# A minibinder on ribosomal protein S8

The binder covers a patch of helices and strands on ribosomal protein S8 from brown algae (Phaeophyceae), where nonpolar side chains lie among charged ones. All structures and effects on binding described here come from computer modelling, not from experiment.

Target sequence: MLAKIINKLRNGYMVYHFGVSFKEVGFCTKFLDILWKENLIRGYKKTDKGILTIFLRYHDGSPICTRLVILSKPCDRLYLSLLDLSRVSDNFGTLIVSTTKGIMTSEKAISKGEGGEILAYVG

Starting binder, 94 residues: SPRVFVRDPKTGEWIEITPEQRVAMAEYLADRIEENGLEEDDEVDARLMAEFLSEHMGINPSPGELEFRLENGEELSIRAMLMVLIIAYIRALQ

Here is the predicted structure of the unmutated complex.
């Protein structure tokens, strides 16, 4: 599910769409809430028919983040300990992490003392 | 972006892995994994990293001798280094 959303976002940004839509099945809104809070999307809505629309954000006519990439492909599953997560995130940018306490930014995961599985790189 | 180093076990010197070399290294890992269907764990990644260093940078650590660090001296585990390589690859796609 998460991979599908990230691919839709990347493809929409590549062609400068104002939004992307797809039929949502088994979706966790925590990921989208994080993207909205980080100003990577303008928002999202879900219709009663299960169609999810994500509104893309641009800065000065350019995608605000073109580095939103899925990192949980079958061959690329990557868990980082708290120490590894802090060293990478502090030096190379924000990651989206799945922890036992939920999906959150790497900064929030570090503040909670949690490592986790890396789902995406945001920049 | 911080500078990243690997230790040459023969000399003890810390050799920079440039952003361009990190992208090449990431591509090497991805190509080999896709071609060979290798197990996806630290040992596989470490072997591929050591192979790249030998073939492209002229240093010859065994997988167990791999030592990576940031410019500030903080060590990077194999998993952390893999993430650094992935980030380098992602940034190069722009």
């Amino acid at each position: 599910m998460l991979a599908k959303i990230i691919n839709k976002l990347r493809n929409g940004y590549m062609v400068y769409h104002f939004g992307v839509s797809f039929k949502e099945v088994g979706f966790c809104t925590k990921f989208l809430d994080i993207l909205w809070k980080e100003n990577l999307i303008r928002g999202y809505k879900k219709t009663d028919k299960g169609i999810l629309t994500i509104f893309l954000r641009y800065h000065d006519g350019s995608p605000i983040c073109t580095r939103l990439v899925i990192l949980s492909k079958p061959c690329d599953r990557l868990y980082l300990s708290l120490l590894d997560l802090s060293r990478v995130s502090d030096n190379f940018g924000t990651l989206i992490v799945s922890t036992t306490k939920g999906i959150m930014t790497s900064e929030k995961a570090i503040s909670k003392g949690e490592g986790g599985e890396i789902l995406a790189y945001v920049g | 972006s911080p500078r990243v180093f690997v230790r040459d076990p023969k000399t003890g010197e810390w050799i920079e892995i440039t952003p361009e070399q990190r992208v090449a290294m990431a591509e090497y890992l991805a190509d080999r994994i896709e071609e060979n269907g290798l197990e996806e764990d630290d040992e596989v990644d470490a072997r591929l990293m050591a192979e790249f260093l030998s073939e492209h940078m002229g240093i010859n650590p065994s997988p167990g001798e791999l030592e990576f660090r940031l410019e500030n001296g903080e060590e990077l585990s194999i998993r952390a280094m893999l993430m650094v390589l992935i980030i380098a690859y992602i940034r190069a796609l722009q």

Edits always refer to the binder. Each variant is made from, and compared with, the reference: the best design so far, initially the starting binder.

## The third helix and nearby loops

In helix 3, Arg79 grazes target Leu78, Tyr79, Leu80 and Asp84, while Ala80 rests on that aspartate. What does p.Arg79Ser/p.Ala80Glu do?

Prediction: The variant ranks about level with the reference, but in a different pose. Ser79 brushes target Arg10 and Val69, and Glu80 has no lasting partner, so the tie says little about their fit at the original site.

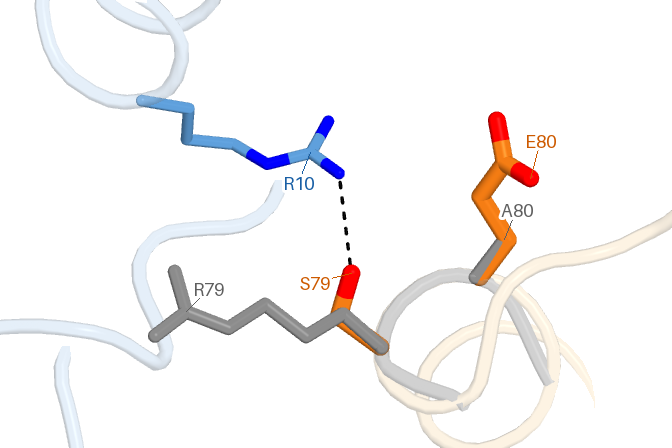
The edits p.Arg79Ser/p.Ala80Glu with target Arg10, the old binder overlaid on the new pose; close-ups show old side chains gray, new ones orange and target residues blue. These views use one predicted model apiece and draw its polar contacts as dashes; some don't hold up in repeat predictions, and the text doesn't count them.

Ser77, in the loop before helix 3, hydrogen-bonds to target Asp84. How does p.Ser77Ala fare?

Prediction: It ranks worse, and the model cannot place the binder reliably. Alanine lacks the hydroxyl, so the bond to the carboxylate probably helps secure the original pose.

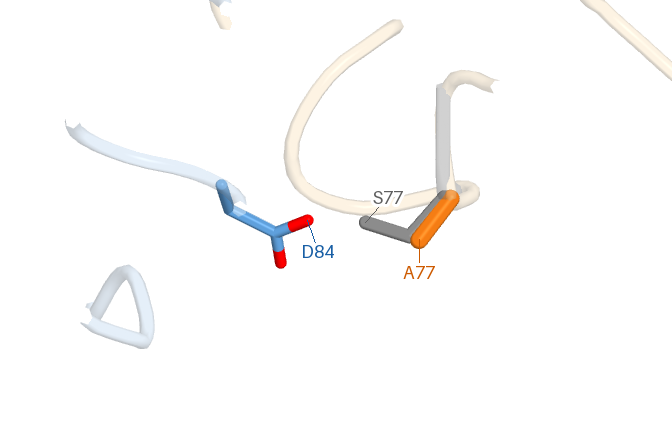
The edit p.Ser77Ala with target Asp84, overlaid on the earlier pose.

Loop residue Leu70 lies against target Phe92, and Leu82 in helix 3 skims target Leu78. What follows from p.Leu70Ala/p.Leu82Met?

Prediction: The modelled interaction gets weaker and the pose becomes uncertain. Shortening Leu70 may uncover the aromatic ring, though Met82 could also contribute.

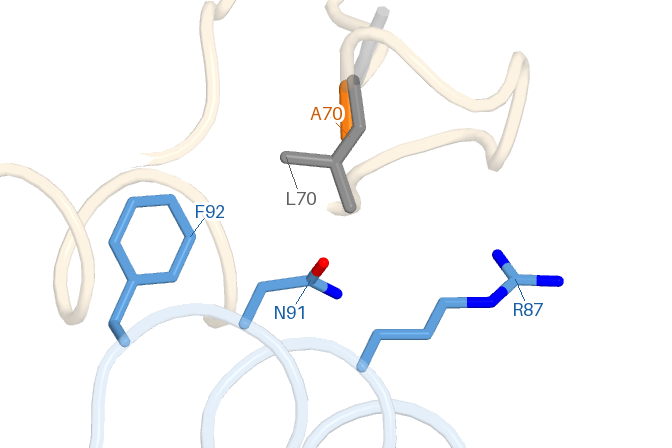
The edit p.Leu70Ala with target Arg87, Asn91 and Phe92, overlaid on the earlier pose.

Ser77 bonds to target Asp84, and Val84 in helix 3 touches target Phe92. What happens with p.Ser77Arg/p.Val84Met?

Prediction: The pair is predicted to be tolerated, without any gain. The binder sits differently, and neither new residue keeps a partner. Arginine could pair with aspartate, but no such salt bridge appears.

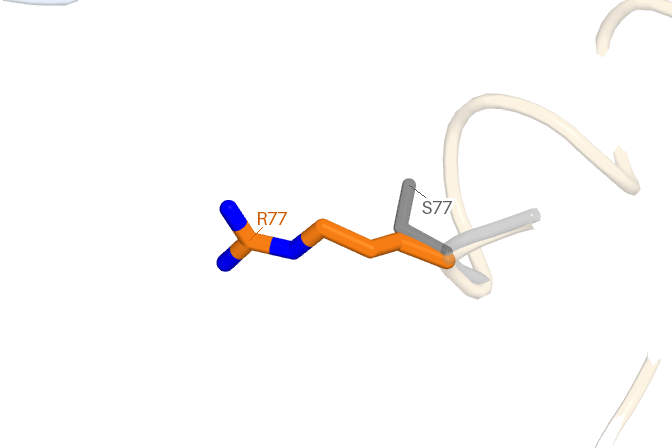
The edit p.Ser77Arg, with the old binder overlaid on the new pose.

Along helix 3, Ile86 grazes target Leu71 and Leu78, while Ile90 nestles against target Arg67, Val69 and Tyr121. What is the effect of p.Ile86Met/p.Ile90Gln?

Prediction: The edits are predicted to diminish binding greatly, leaving no dependable pose. A polar amide seems poorly suited to the valine and aromatic ring beside position 90, but its effect cannot be separated from that of Met86.

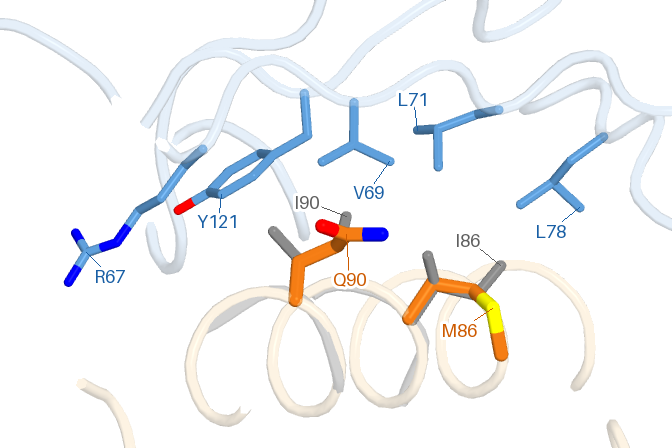
The edits p.Ile86Met/p.Ile90Gln with target Arg67, Val69, Leu71, Leu78 and Tyr121, overlaid on the earlier pose.

Pro2, in the opening loop, touches target Asn91 and Phe92; Ile87 in helix 3 meets target Phe92 and Tyr121. Where does p.Pro2Asn/p.Ile87Met rank?

Prediction: It ranks worse, with its placement unresolved. Both edits alter the packing around target Phe92, one adding polarity and the other flexibility, and either may be responsible.

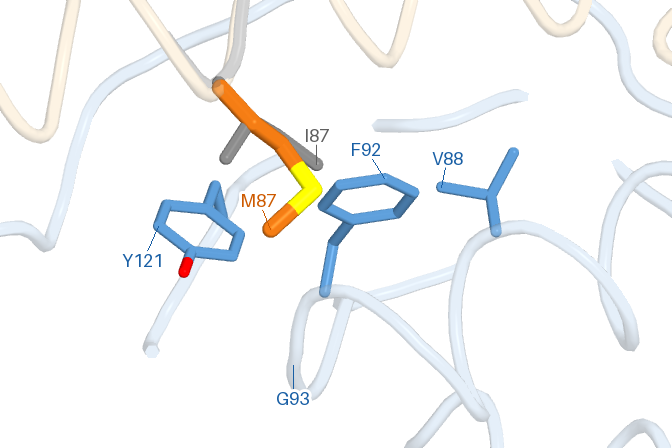
The edit p.Ile87Met with target Val88, Phe92 and Tyr121, overlaid on the earlier pose.

## Loops around the interface

Loop residue Glu40 only brushes target Asp76 and Arg77. What does p.Glu40Leu do?

Prediction: It is predicted to be damaging, and no trustworthy pose emerges. Such light contacts do not explain the loss, although leucine may be ill suited to these charged surroundings.

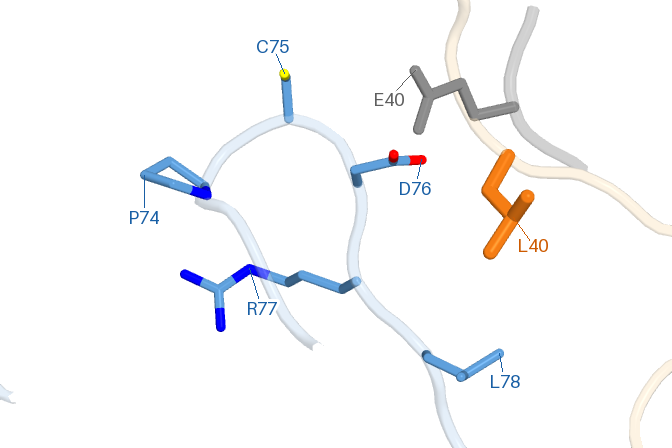
The edit p.Glu40Leu with target Pro74 through Leu78.

The backbone of loop residue Glu75 hydrogen-bonds to target Arg87, and Ala80 in helix 3 rests on target Asp84. How does p.Glu75Asp/p.Ala80Glu compare?

Prediction: The modelled interaction gets weaker, with no clear docking position. Glu80 would bring a negative charge beside target Asp84. Repulsion could also account for the changed pose of the earlier Glu80 variant, but neither variant isolates it.

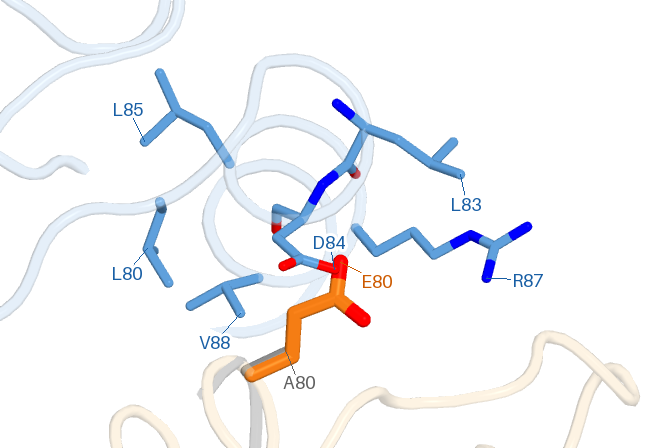
The edit p.Ala80Glu with target Leu80, Asp84, Arg87 and Val88, overlaid on the earlier pose.

Arg3, in the opening loop, has no consistent contact with the target. What comes of p.Arg3Pro?

Prediction: It is predicted to boost binding and becomes the reference. Pro3 has no regular partner either, and Gln94 loses its bond to the side chain of target Thr66, so these contacts do not explain the gain. Proline may stiffen the loop beside Pro2.

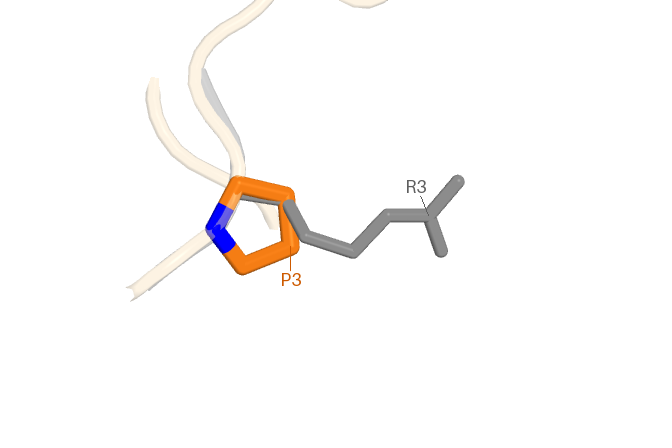
The edit p.Arg3Pro, with the old binder overlaid on the new pose.

Loop residue Glu74 lies against target Arg87. At the chain's end, Gln94 touches target Thr66 and Arg67 and bonds to the threonine's backbone. What about p.Glu74Arg/p.Gln94Arg?

Prediction: The variant ranks worse. Arg74 still lies against target Arg87, while Arg94 merely grazes target Thr66. Both edits add positive charge near target arginines, a plausible cause of the decline.

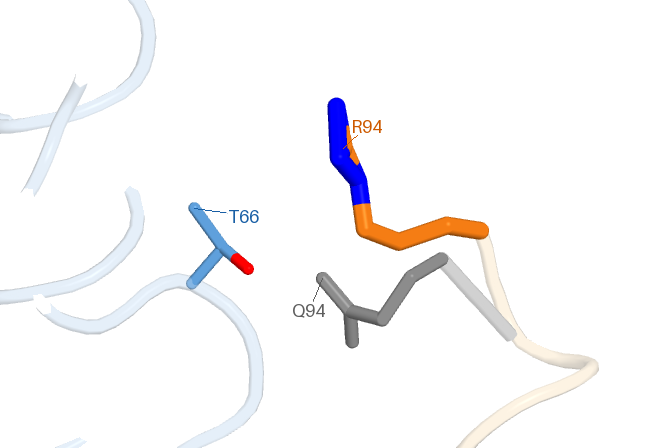
The edit p.Gln94Arg with target Thr66, the old binder overlaid on the new pose.

## The binder's helices and their flanks

In the current reference, Leu82 of helix 3 touches target Leu2. Further along, Tyr89 covers target Ile6 and Leu9 and hydrogen-bonds to target Arg10. What does p.Leu82Phe/p.Tyr89Pro bring?

Prediction: The modelled interaction gets much weaker. The pose shifts, neither new residue holds a contact, and Val4, Ile87 and Gln94 lose contacts with target Phe92, Tyr121 and Thr66, respectively. Proline probably distorts the helix besides removing the tyrosine ring; the bulkier Phe82 may add to the problem.

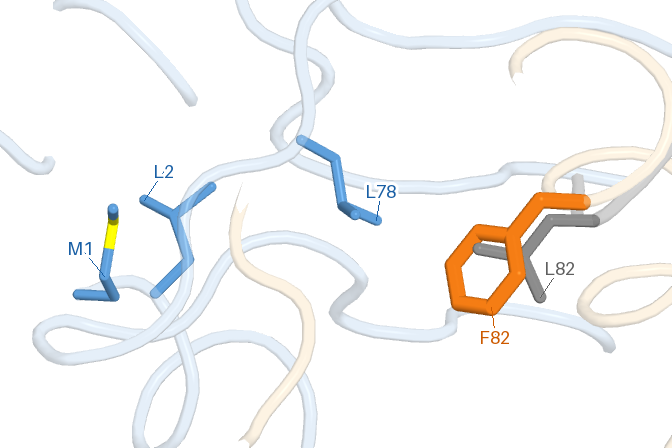
The edit p.Leu82Phe with target Met1, Leu2 and Leu78.

Glu75 bonds through its backbone to target Arg87, Arg79 skims target Leu78 to Leu80 and Asp84, and Gln94 meets target Thr66 and Arg67. How does p.Glu75Pro/p.Arg79Pro/p.Gln94Leu fare?

Prediction: It ranks far better, and all three edits enter the reference. Pro75 keeps the backbone bond and also presses against target Arg87. Pro79 remains a glancing contact, and Leu94 has no stable partner. Elsewhere, Leu70 gains contact with target Arg87, and Leu85 with target Leu2. Prolines in a loop and near a helix's start may preorganize the binder, though no single edit can take the credit.

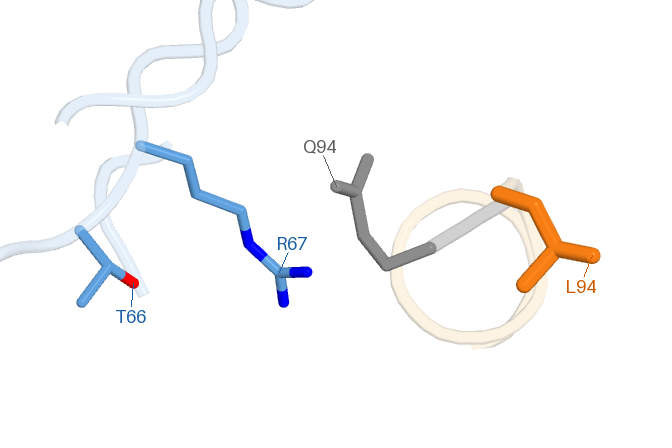
The edit p.Gln94Leu with target Thr66 and Arg67.

Arg91, late in helix 3, hydrogen-bonds to target Tyr121 and the backbone of target Phe92, and sits near target Arg67. What is the effect of p.Arg91Asn?

Prediction: It is predicted to be tolerated, and the reference stays as it is. The new asparagine bonds to target Arg67 instead; Ile86 gains target Met1, while Leu82 loses target Leu2. A new bond and relief from like-charge repulsion may offset the bonds given up.

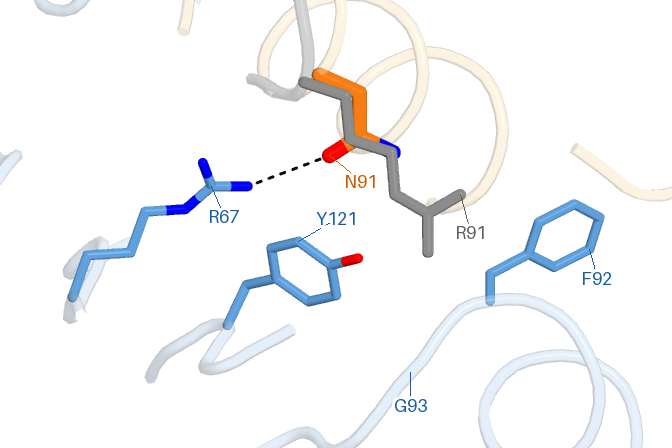
The edit p.Arg91Asn with target Arg67, Phe92, Gly93 and Tyr121.

In helix 1, Arg22 brushes target Phe92 and Glu27 brushes target Arg10. What follows from p.Arg22Tyr/p.Glu27Pro?

Prediction: The pair is predicted to be severely damaging. Tyr22 still only grazes target Phe92, and Pro27 has no steady partner. Val4, Glu40 and Leu85 lose their hold on target Phe92, Ala3 and Leu2, respectively. These scattered losses suggest that proline, lacking a backbone NH, disturbs the helix, although Tyr22 is not tested alone.

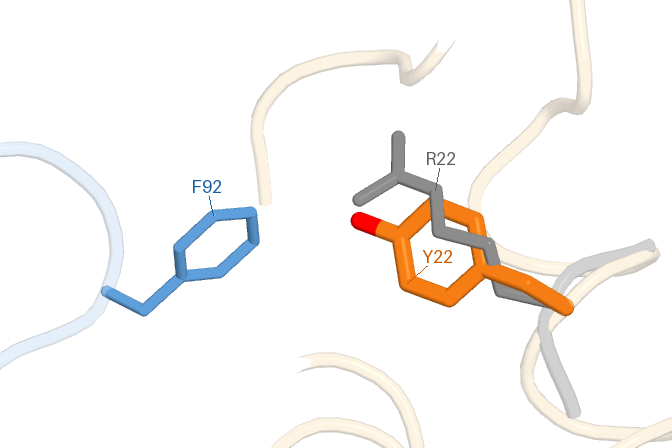
The edit p.Arg22Tyr with target Phe92.

Ile87, within helix 3, sits against target Phe92 and Tyr121. What does p.Ile87Pro do?

Prediction: This single edit is predicted to diminish binding sharply, and the pose is no longer well defined. It likely both removes packing against the rings and kinks the helix that carries many of the contacts.

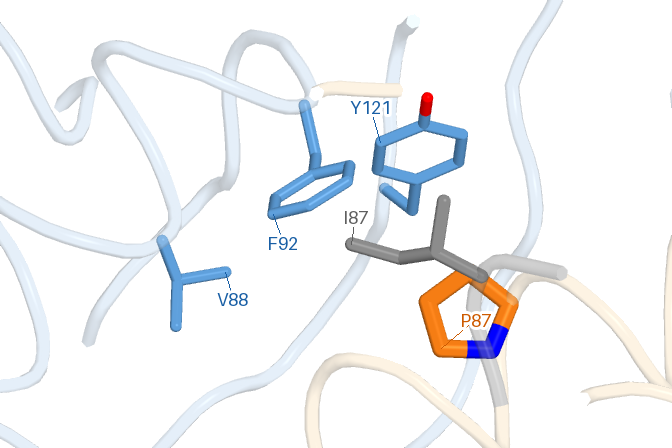
The edit p.Ile87Pro with target Val88, Phe92 and Tyr121, overlaid on the earlier pose.

## Around target Arg67, Arg87 and Phe92

Glu74 lies against target Arg87, while terminal Leu94 has no lasting contact. Where does p.Glu74Met/p.Leu94Asn rank?

Prediction: It ranks better and takes over as the reference. Met74 keeps the contact, and Asn94 lightly touches target His17 and Arg67. Ile90 gains a backbone hydrogen bond to target Arg67, and Arg91 now lies against target Phe92. Methionine may suit the arginine's hydrocarbon stem, and asparagine an exposed chain end, but their shares are unknown.

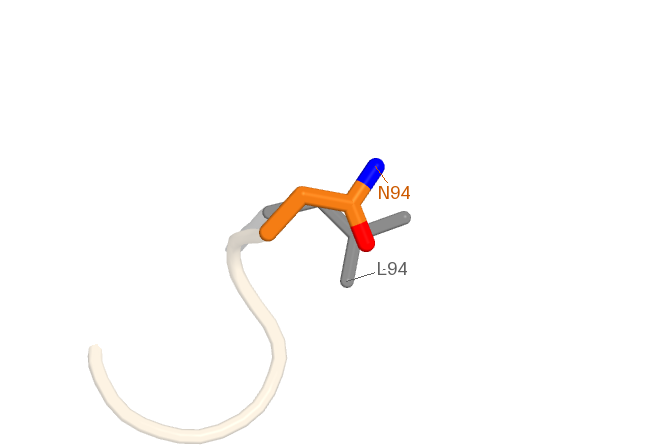
The edit p.Leu94Asn, with no target residue near enough to be drawn.

Ala26 in helix 1 skims target Leu2 and Ile6, and loop residue Leu70 fits against target Arg87, Asn91 and Phe92. What happens with p.Ala26Val/p.Leu70Tyr?

Prediction: The modelled interaction gets weaker. Val26 packs more closely on both partners, and Tyr70 touches target Arg87 and bonds to its backbone. However, Tyr70, Pro2 and Val4 all lose target Phe92, and Met83 loses target Leu71. The new contacts apparently fail to repay that lost packing; either larger side chain could be the cause.

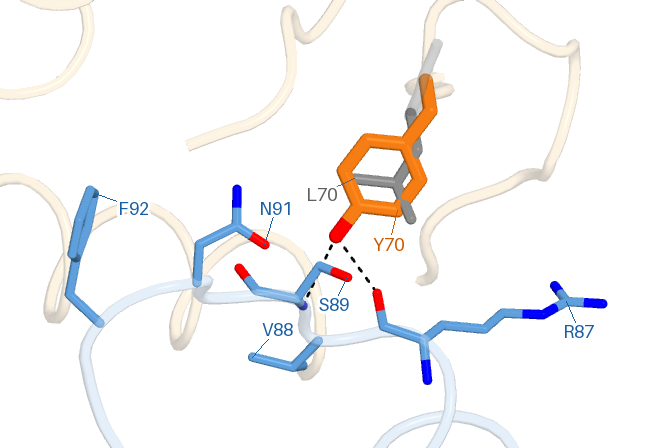
The edit p.Leu70Tyr with target Arg87, Val88, Asn91 and Phe92.

Arg22 in helix 1 grazes target Phe92, Pro75 touches and bonds to target Arg87, and Arg91 engages target Phe92 and Tyr121. How does p.Arg22Leu/p.Pro75Glu/p.Arg91Ala compare?

Prediction: It ranks far worse. Leu22 and Glu75 hold no contacts, and Ala91 only skims target Arg67. Leu70 leaves target Arg87, and Ile90 loses its backbone bond. Undoing the proline may loosen the loop, and alanine, unlike asparagine, offers no replacement hydrogen bond, but the three effects are entangled.

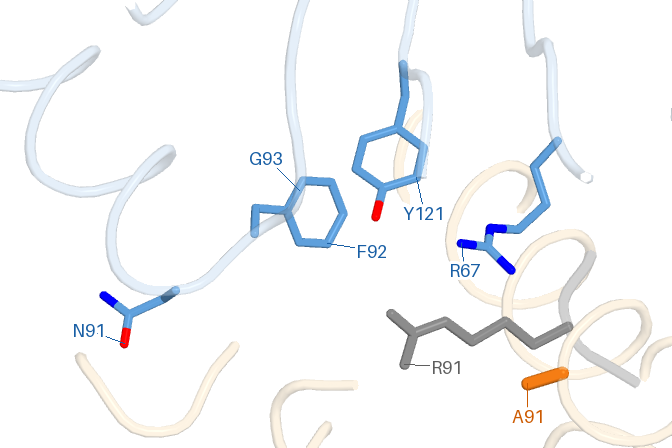
The edit p.Arg91Ala with target Arg67, Asn91, Phe92, Gly93 and Tyr121.

## What the target asks of a binder

The best design carries p.Arg3Pro/p.Glu74Met/p.Glu75Pro/p.Arg79Pro/p.Gln94Asn. It ranks far better than the start, and its interface is predicted with confidence.

Final sequence: SPPVFVRDPKTGEWIEITPEQRVAMAEYLADRIEENGLEEDDEVDARLMAEFLSEHMGINPSPGELEFRLENGMPLSIPAMLMVLIIAYIRALN

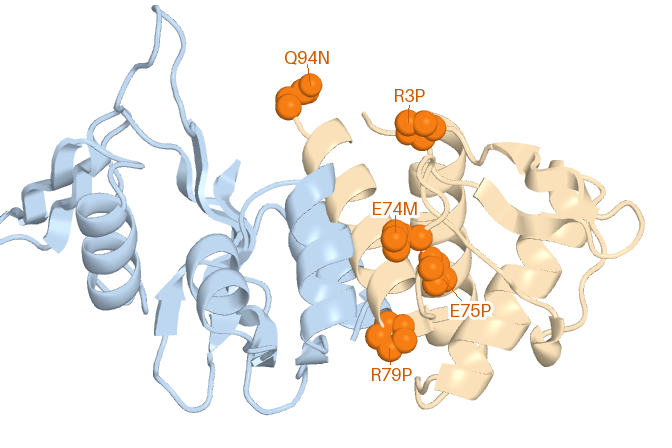
The final complex, with the target pale blue, the binder pale orange and side chains differing from the start as orange spheres.

The predictions favor an intact, largely nonpolar face on helix 3. Met83 reaches target Leu71, Leu80, Val88, Leu95 and Ile118, while Ile87 and Ile90 cover target Tyr121. Target Phe92 is surrounded by binder Pro2, Val4, Leu70, Val84, Ile87 and Arg91. The target's first helix receives Leu82, Leu85, Ile86 and Tyr89, along with Leu29, Ala30 and Ile33 from helix 1. Many of these roles rest on modelled contacts or combined edits alone.

Around that core, the favored binder has Ser77 and a small residue at 80 facing target Asp84, nonpolar Met74 and Pro75 against target Arg87, and a hydrogen-bonding side chain at 91. Asp31 forms a salt bridge with target Arg10, and Glu40 bonds to the backbone of target Leu2 and Ala3.

Proline appears welcome in the loops at 3 and 75 and near the helix start at 79. The predictions argue against placing it inside helices, adding like charges beside the target's charged residues, or trading away the packing around target Phe92 and Tyr121.